The starting design was an antibody Fv that sat against a patch of helix and loop on a PTS system lactose/cellobiose-family transporter subunit IIB. All structures and outcomes here are computed, not measured, with binding predicted from a model's score for the interface.

Target: MNILLVCANGASTGVLVEKMKNFCSEHEKLKTKTINIEATSFENLKSYIQANDTDVVLVAPQIRFKEDDVVEACKNYKIAVGLIDTKHYGRMDAPSVMKSAIELYKNR

Starting design: VH: QVQLVQSGAEVKKPGASVKVSCKASGYTFTDYEINWVRQATGQGLEWMGWIDPDNGNTGYAQKFQGRVTMTRNTSISTAYMELSSLRSEDTAVYYCARLYWTKYGVAFDYWGQGTTVTVSS VL: QSVLTQPPSVSAAPGQKVTISCSGSSSLLGANVVSWYQQLPGTAPKLLIYDDNKRPSGIPDRFSGSKSGTSATLGITGLQTGDEADYYCGTVDFGEGFGFVFGGGTKLTVL

Predicted complex (target, then binder):
Amino acid sequence: MNILLVCANGASTGVLVEKMKNFCSEHEKLKTKTINIEATSFENLKSYIQANDTDVVLVAPQIRFKEDDVVEACKNYKIAVGLIDTKHYGRMDAPSVMKSAIELYKNR
Amino acid sequence: QVQLVQSGAEVKKPGASVKVSCKASGYTFTDYEINWVRQATGQGLEWMGWIDPDNGNTGYAQKFQGRVTMTRNTSISTAYMELSSLRSEDTAVYYCARLYWTKYGVAFDYWGQGTTVTVSS
Amino acid sequence: QSVLTQPPSVSAAPGQKVTISCSGSSSLLGANVVSWYQQLPGTAPKLLIYDDNKRPSGIPDRFSGSKSGTSATLGITGLQTGDEADYYCGTVDFGEGFGFVFGGGTKLTVL
Repeated sequence: MNILLVCANGASTGVLVEKMKNFCSEHEKLKTKTINIEATSFENLKSYIQANDTDVVLVAPQIRFKEDDVVEACKNYKIAVGLIDTKHYGRMDAPSVMKSAIELYKNR
Repeated sequence: QVQLVQSGAEVKKPGASVKVSCKASGYTFTDYEINWVRQATGQGLEWMGWIDPDNGNTGYAQKFQGRVTMTRNTSISTAYMELSSLRSEDTAVYYCARLYWTKYGVAFDYWGQGTTVTVSS
Repeated sequence: QSVLTQPPSVSAAPGQKVTISCSGSSSLLGANVVSWYQQLPGTAPKLLIYDDNKRPSGIPDRFSGSKSGTSATLGITGLQTGDEADYYCGTVDFGEGFGFVFGGGTKLTVL
């Protein structure tokens, strides 16, 4: 499963990505799965999904006004798009963000 | 009806500590974080930090790190802010405020009445 | 120096319109939504606007908010003498964890 976080500027999103990776490596059911987690800017979204297999795109709350544009950029791919909950983002709640990503993946 | 009721005014000497309480009513105390904000006379609002009453986790503004401690007692729906090593510059009104996580950010939707802390020799 | 800049004061007559500006960096106001607070003399602040332009229940529609780029604006129409207060903008700061920052505040005088 390939997860892409789309952000405005990478510092806090990079911390969340690392916490998500650590959560997956320690979780009994997830540690045996191939899960890739990366972040990119909205400007790089189109080129990223053209070059890299992507299953789920998570939109950071700071660029929520771009959510429709992200959906449009992803429309010709089998990609589920969702907005990261503001509390989960603000508190770096990696387990809750991973749960949301898995639910999006299952329902695509 | 949501209310945040704070403890009364305090007069302290430099080097002392003060502990301000904030009792919540009209909602489930553990569902919302409490933040602390202060305001010196004739000055603006200054954010100090937050506490999550559900788990006791906190975060402090860098300016107050090492001098501020935020705690809670869930059985009486009360949050506390303690500021140590007081200086005259700490003279202010101290507010507790309920943090509401909105769809795209945060807002402080309910505020306590404020607690005046005076630090003087 | 506040990271969110507001004019120190504004004034207008009863019945008129006033705007109060709030400007900041692209990493603050460009990236994050703004909330606005009214502080009447001798009282605690009160939430007026959240998520840039939304009013909580009980706030009359003569209060409005907007944001464009790195500048946010609180608009007040039909000014009343009871609107005389200090007004603060605020936003999250996601530096090395959760933070919050207020603007320096604007004193509104109703003449």

Numbering is sequential along each chain. Target R91 formed a salt bridge with heavy-chain E33 and lay against heavy-chain W50 and W101 and light-chain F98. W101 also covered target T86 and K87. A second target arginine, R64, paired with light-chain D52 and rested on heavy-chain Y104. Light-chain A31 touched target Q62, and light-chain F94 spanned target Q62, Y89 and G90.

Trial 1 made the heavy-chain change W50E, and predicted binding was reduced. The tryptophan had lain against target R91, whereas the glutamate variant could not be placed reliably. An acid might seem a natural partner for arginine, but R91 already had heavy-chain E33, and a broad ring probably served it better here.

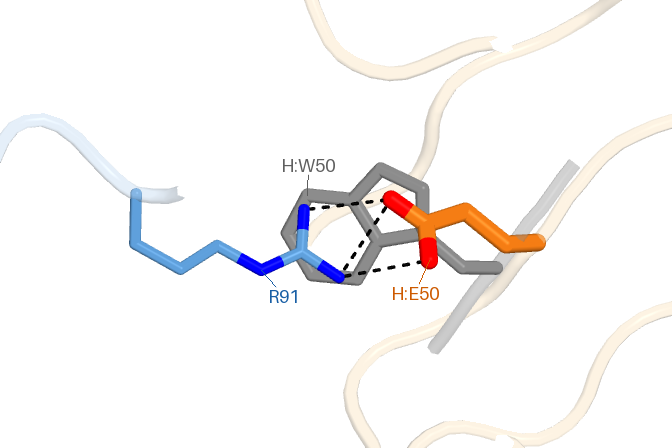
Heavy-chain W50E beside target R91, with the old side chain in gray, the new one in orange and target residues in blue. These views use one predicted model apiece and draw its polar contacts as dashes; only those that persist from model to model count as bonds in the text.

In trial 2, light-chain N32H was predicted to impair binding. The asparagine had only grazed target Q62, and with histidine the model found no dependable arrangement of the complex. So faint a contact does little to explain the loss.

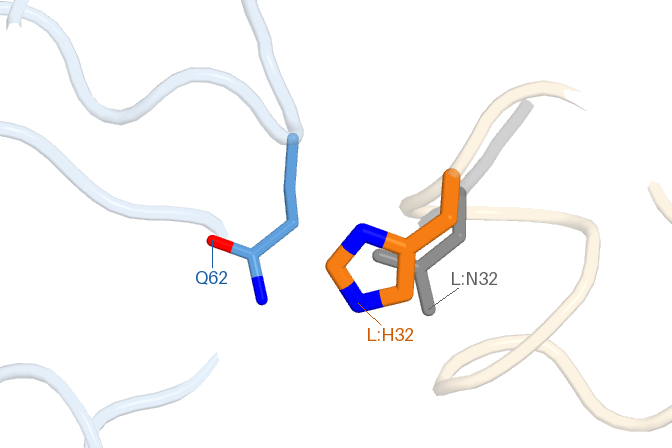
Light-chain N32H near target Q62, with the variant laid onto the earlier design's pose.

Trial 3, light-chain V92F, was predicted to boost binding greatly and became the best design so far. Neither residue kept a steady hold on the target, so the larger side chain may have acted indirectly, by reshaping or bracing CDR-L3. Heavy-chain D31 and K103 gained backbone hydrogen bonds to target R91 and T86, respectively, and heavy-chain E33 packed against R91. Meanwhile heavy-chain W50 and light-chain F98 left R91, and light-chain F94 left target G90.

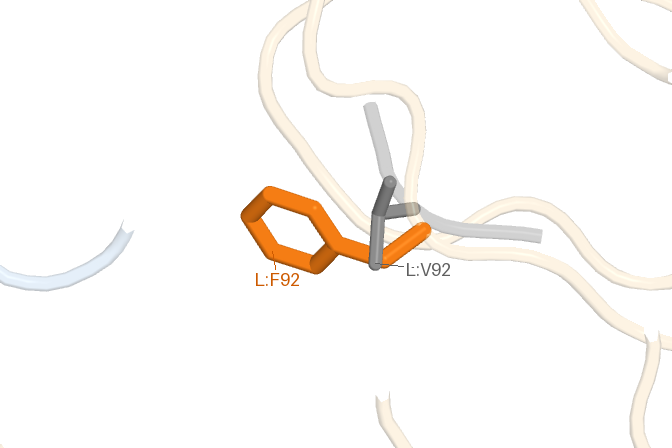
Light-chain V92F, with no target residue close enough to be drawn.

Trial 4 combined heavy-chain K103G with light-chain N32D, and predicted affinity was far lower than for the best design so far. The backbone of K103 had bonded to target T86, while N32 had brushed target R64. The variant had no trustworthy pose. Glycine may have loosened CDR-H3, but the effects of the two changes could not be separated.

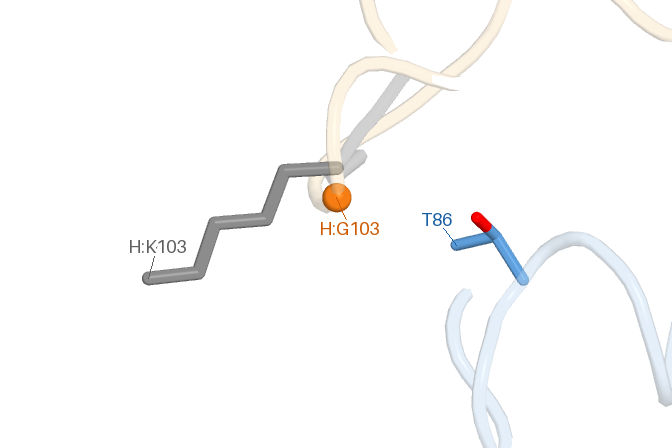
Heavy-chain K103G beside target T86.

Light-chain G30S and N32D, paired in trial 5, sharply reduced predicted binding. The original residues had made only glancing contact with target F65 and R64, respectively, and the new complex could not be modelled with confidence. Sharing N32D with the previous trial cast suspicion on the aspartate, despite the arginine nearby, although it was never tested alone.

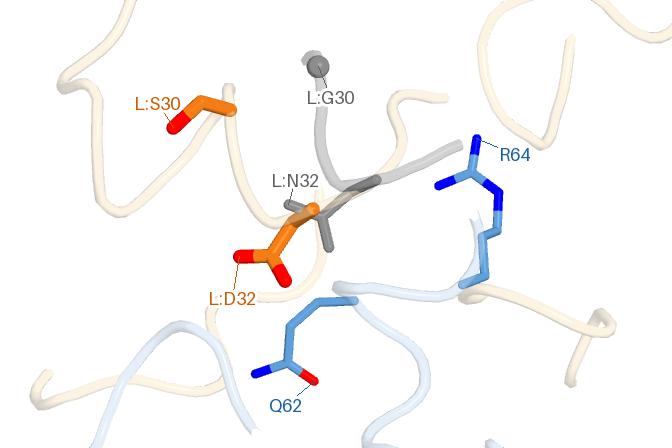
Light-chain N32D and G30S near target Q62 and R64.

Trial 6 introduced heavy-chain Y104D, which was far inferior by the score. The tyrosine had supported target R64, and no reliable pose emerged without it. As at heavy-chain position 50, an acid did not substitute for a ring beside arginine, suggesting that a flat packing surface mattered more than an added negative charge.

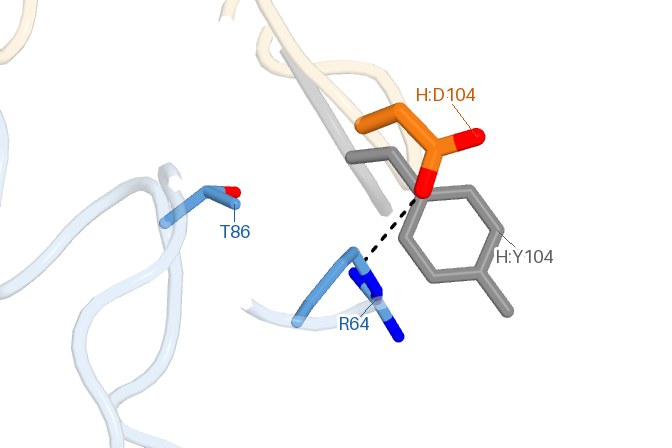
Heavy-chain Y104D with target R64 and T86.

With heavy-chain K103P in trial 7, predicted affinity was much lower. The lysine had bonded to target T86 through its backbone, and the proline variant's placement was uncertain. Proline restricts backbone angles and lacks an amide hydrogen, so it may have distorted this part of CDR-H3.

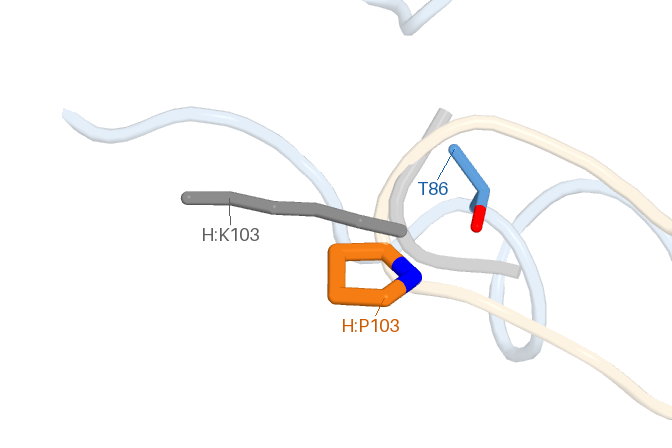
Heavy-chain K103P next to target T86.

Trial 8 tested heavy-chain W101Y, which was predicted to diminish binding severely. The tryptophan had stretched across target T86, K87, G90 and R91, while tyrosine gave no convincing pose. Aromatic character alone seemed insufficient, perhaps because a single ring could not cover as much helical surface.

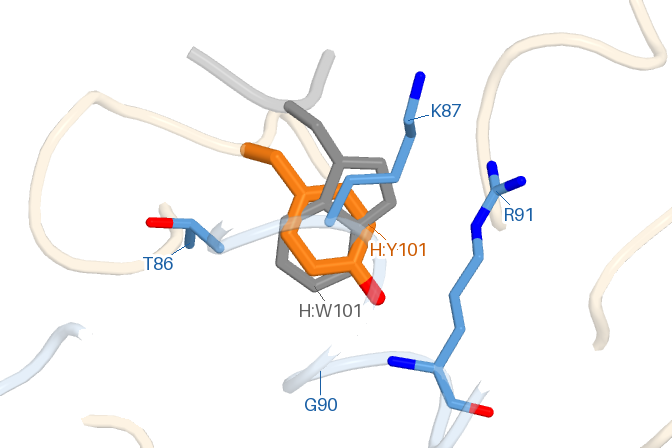
Heavy-chain W101Y with target T86, K87, G90 and R91.

In trial 9, light-chain F98M improved predicted binding and was carried forward alongside V92F. In the best design so far, F98 had lain against target S12, Y89, G90 and M92, and methionine kept those same partners. Its flexibility may have let the neighbors settle: heavy-chain W50 returned to target R91, and light-chain F92 and F94 both met G90. The backbone bonds from heavy-chain D31 and K103 disappeared, as did the packing of heavy-chain E33 against R91, so these were apparently dispensable.

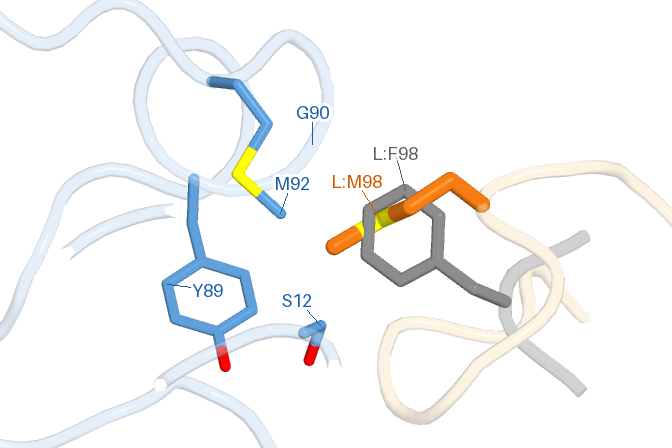
Light-chain F98M among target S12, Y89, G90 and M92.

Trial 10 joined light-chain F92L and E96D, and predicted binding was greatly reduced. Leucine gave up the ring's contact with target G90 and only skimmed target T86, while aspartate lost the glutamate's faint touch on target A11. Heavy-chain W101 also left G90, and heavy-chain T102 lost a backbone bond to T86. New contacts with target R91 evidently did not compensate, though neither change could be blamed individually.

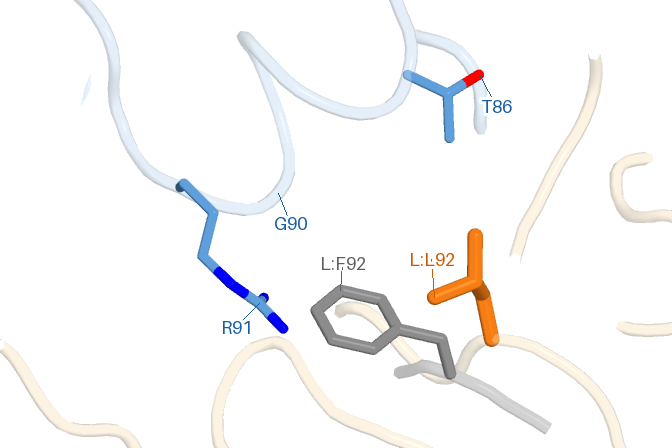
Light-chain F92L near target T86, G90 and R91.

Light-chain F92M, in trial 11, left predicted binding essentially unchanged, and phenylalanine was retained. Methionine traded packing against target G90 for a marginal contact with target R91, and light-chain E96 gained a backbone hydrogen bond to target S12. A ring thus seemed optional here, and the position may simply need a hydrophobic side chain of sufficient reach.

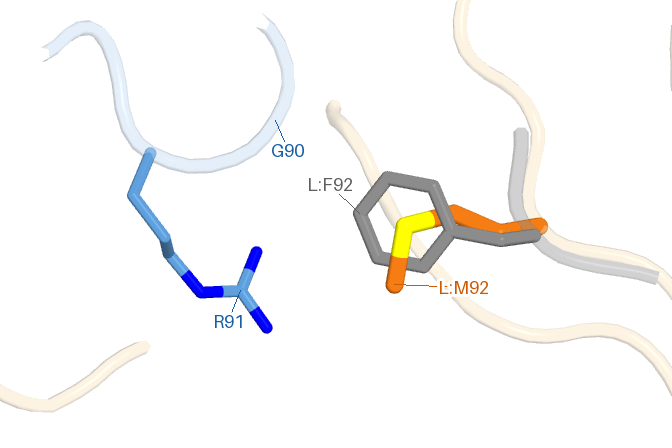
Light-chain F92M near target G90 and R91.

Trial 12 made heavy-chain Y104W, which was inferior by the score. Tryptophan kept the contact with target R64 and extended to target L83 on a strand, but light-chain F94 came away from target Q62. The larger ring may have gained its extra contact at the expense of the fit elsewhere.

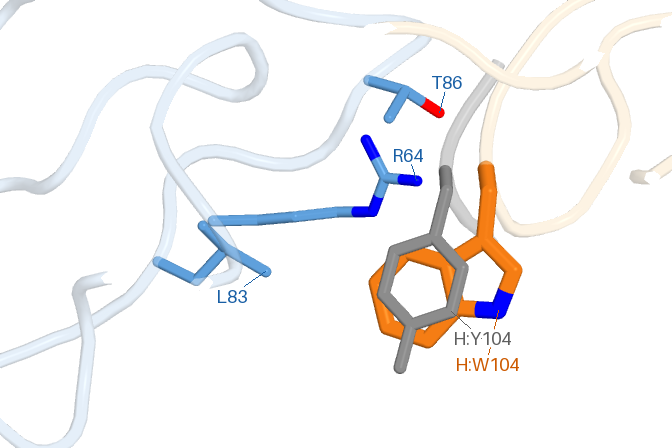
Heavy-chain Y104W with target R64, L83 and T86.

Heavy-chain W101M and light-chain F94Y together, in trial 13, were predicted to impair binding heavily. W101 had covered target T86, K87, G90 and R91. F94 had nestled against target P61, Q62, T86, Y89 and G90, with a backbone bond to target S12. Altering both broad contacts left the model without a dependable pose, and the cost of the tyrosine's hydroxyl alone remained unknown.

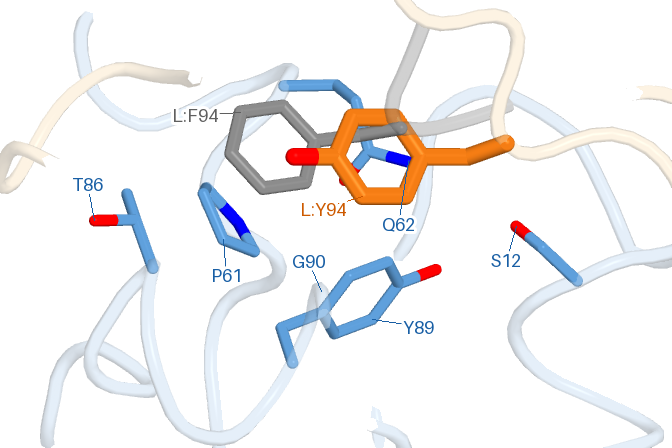
Light-chain F94Y among target S12, P61, Q62, T86, Y89 and G90.

In trial 14, heavy-chain G105R gave far lower predicted affinity. Both residues scarcely reached target T86, but light-chain A31 lost a backbone hydrogen bond to target R64. The local contacts explain little, though CDR-H3 may need glycine's small size or backbone freedom here.

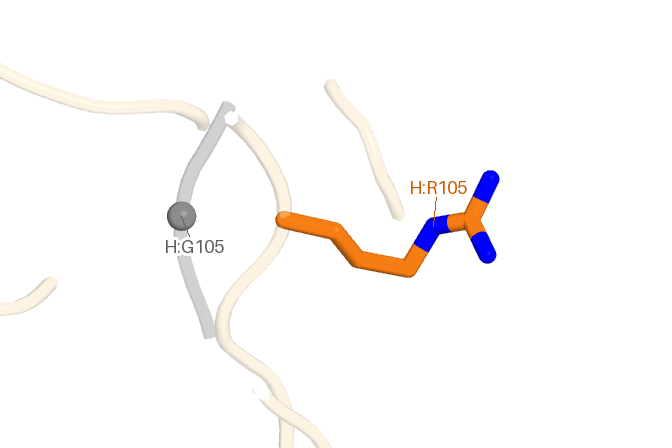
Heavy-chain G105R, with the old binder laid onto the new pose and no target residue close enough to be drawn.

Trial 15 paired heavy-chain V106A with light-chain M98N. The result was superior by the score, and both changes were kept. Neither valine nor alanine held a steady target contact. Asparagine replaced methionine's packing against target S12, Y89, G90 and M92 with a hydrogen bond to the G90 backbone. Glycine leaves its backbone accessible to a short polar side chain, which makes this a plausible source of the gain, but an indirect contribution from V106A could not be excluded.

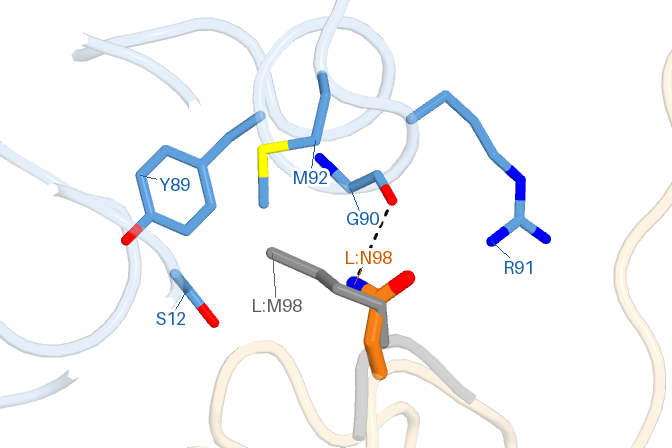
Light-chain M98N with target S12, Y89, G90, R91 and M92.

For light-chain F94T in trial 16, predicted binding was much reduced. Threonine hydrogen-bonded to target Q62 and still touched target Y89, but lost the packing against target P61, Q62, T86 and G90 and the backbone bond to target S12. The new polar contact was probably a poor exchange for a ring bridging loop and helix.

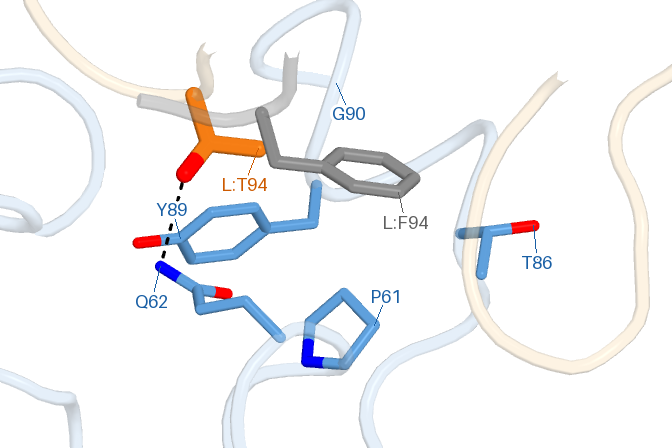
Light-chain F94T among target P61, Q62, T86, Y89 and G90.

Trial 17, light-chain N32W, was predicted to diminish binding greatly. Where asparagine had hovered at the edge of target Q62 and R64, tryptophan pressed against target P61, Q62, T86 and Y89. Although other contacts also appeared, light-chain A31 and F94 lost their backbone bonds to target R64 and S12, respectively. The tryptophan may have crowded a surface that F94 already occupied.

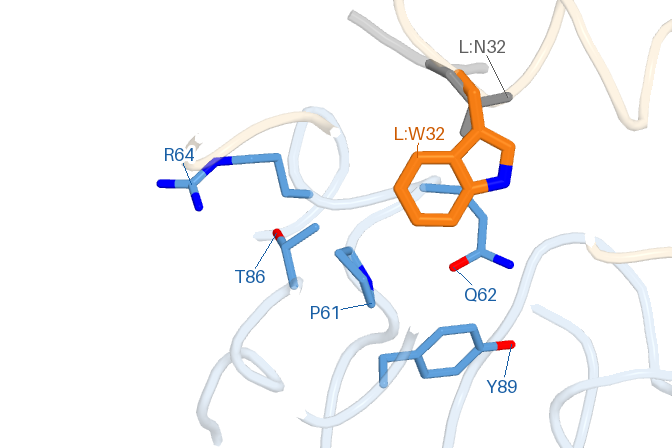
Light-chain N32W with target P61, Q62, R64, T86 and Y89.

Trial 18 combined heavy-chain W50Q and light-chain V33W, and was far inferior by the score. Glutamine gave up the packing against target R91 and only grazed target G90, while the new tryptophan engaged target R64 as faintly as valine had. Heavy-chain contacts to both arginines appeared, but light-chain A31 lost its bond to R64 and light-chain F94 left target P61. The removed ring, the added bulk or both may have been responsible.

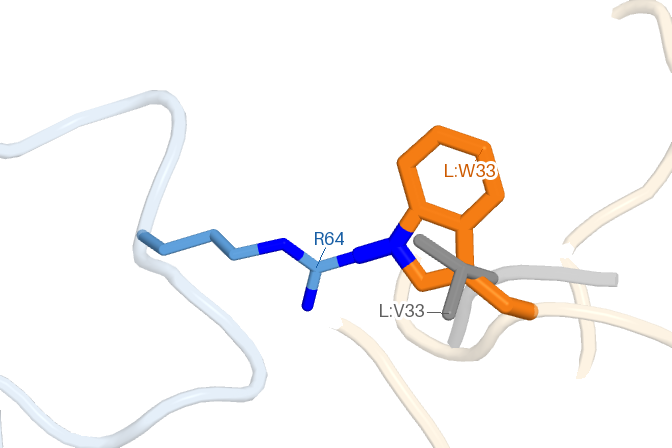
Light-chain V33W beside target R64.

The best design overall came from trial 15. It carried heavy-chain V106A and light-chain V92F and F98N, with a confidently modelled interface and far higher predicted affinity than the start.

Final design: VH: QVQLVQSGAEVKKPGASVKVSCKASGYTFTDYEINWVRQATGQGLEWMGWIDPDNGNTGYAQKFQGRVTMTRNTSISTAYMELSSLRSEDTAVYYCARLYWTKYGAAFDYWGQGTTVTVSS VL: QSVLTQPPSVSAAPGQKVTISCSGSSSLLGANVVSWYQQLPGTAPKLLIYDDNKRPSGIPDRFSGSKSGTSATLGITGLQTGDEADYYCGTFDFGEGNGFVFGGGTKLTVL

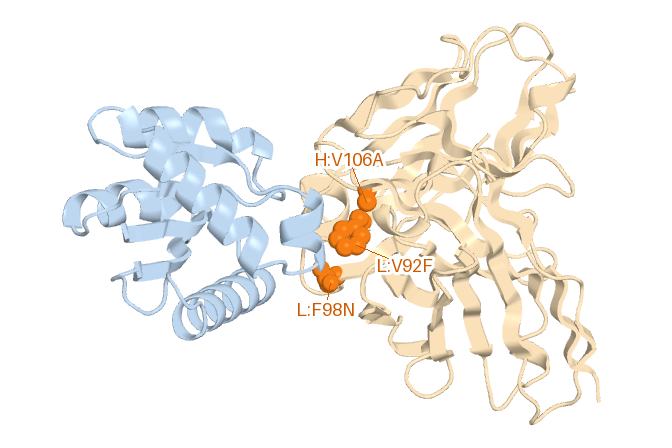
The whole final complex, with the target in pale blue, the binder in pale orange and side chains that differ from the start as orange spheres.

Against this target, the predictions favored giving each of the two arginines both an acidic partner and aromatic cover. For target R91, that meant heavy-chain E33 with tryptophans at heavy-chain 50 and 101. For target R64, it meant tyrosine at heavy-chain 104, with light-chain D52 supplying the acid at the start, although the final model showed a backbone bond from light-chain A31 instead. On the light chain, they favored phenylalanine at 94 to span the target surface from P61 to G90, and phenylalanine or methionine at 92. At light-chain 98, methionine surpassed phenylalanine, and asparagine bonded to the target G90 backbone did better still when accompanied by heavy-chain A106.

The predictions disfavored swapping the rings at heavy-chain 50 and 104 for acids, shrinking heavy-chain W101 or light-chain F94, and enlarging heavy-chain Y104 or light-chain N32. They also favored leaving heavy-chain K103 and G105 alone, probably to preserve the shape of CDR-H3. Larger side chains that added contacts while displacing the hold of light-chain F94 on target Q62 or S12 lowered predicted affinity.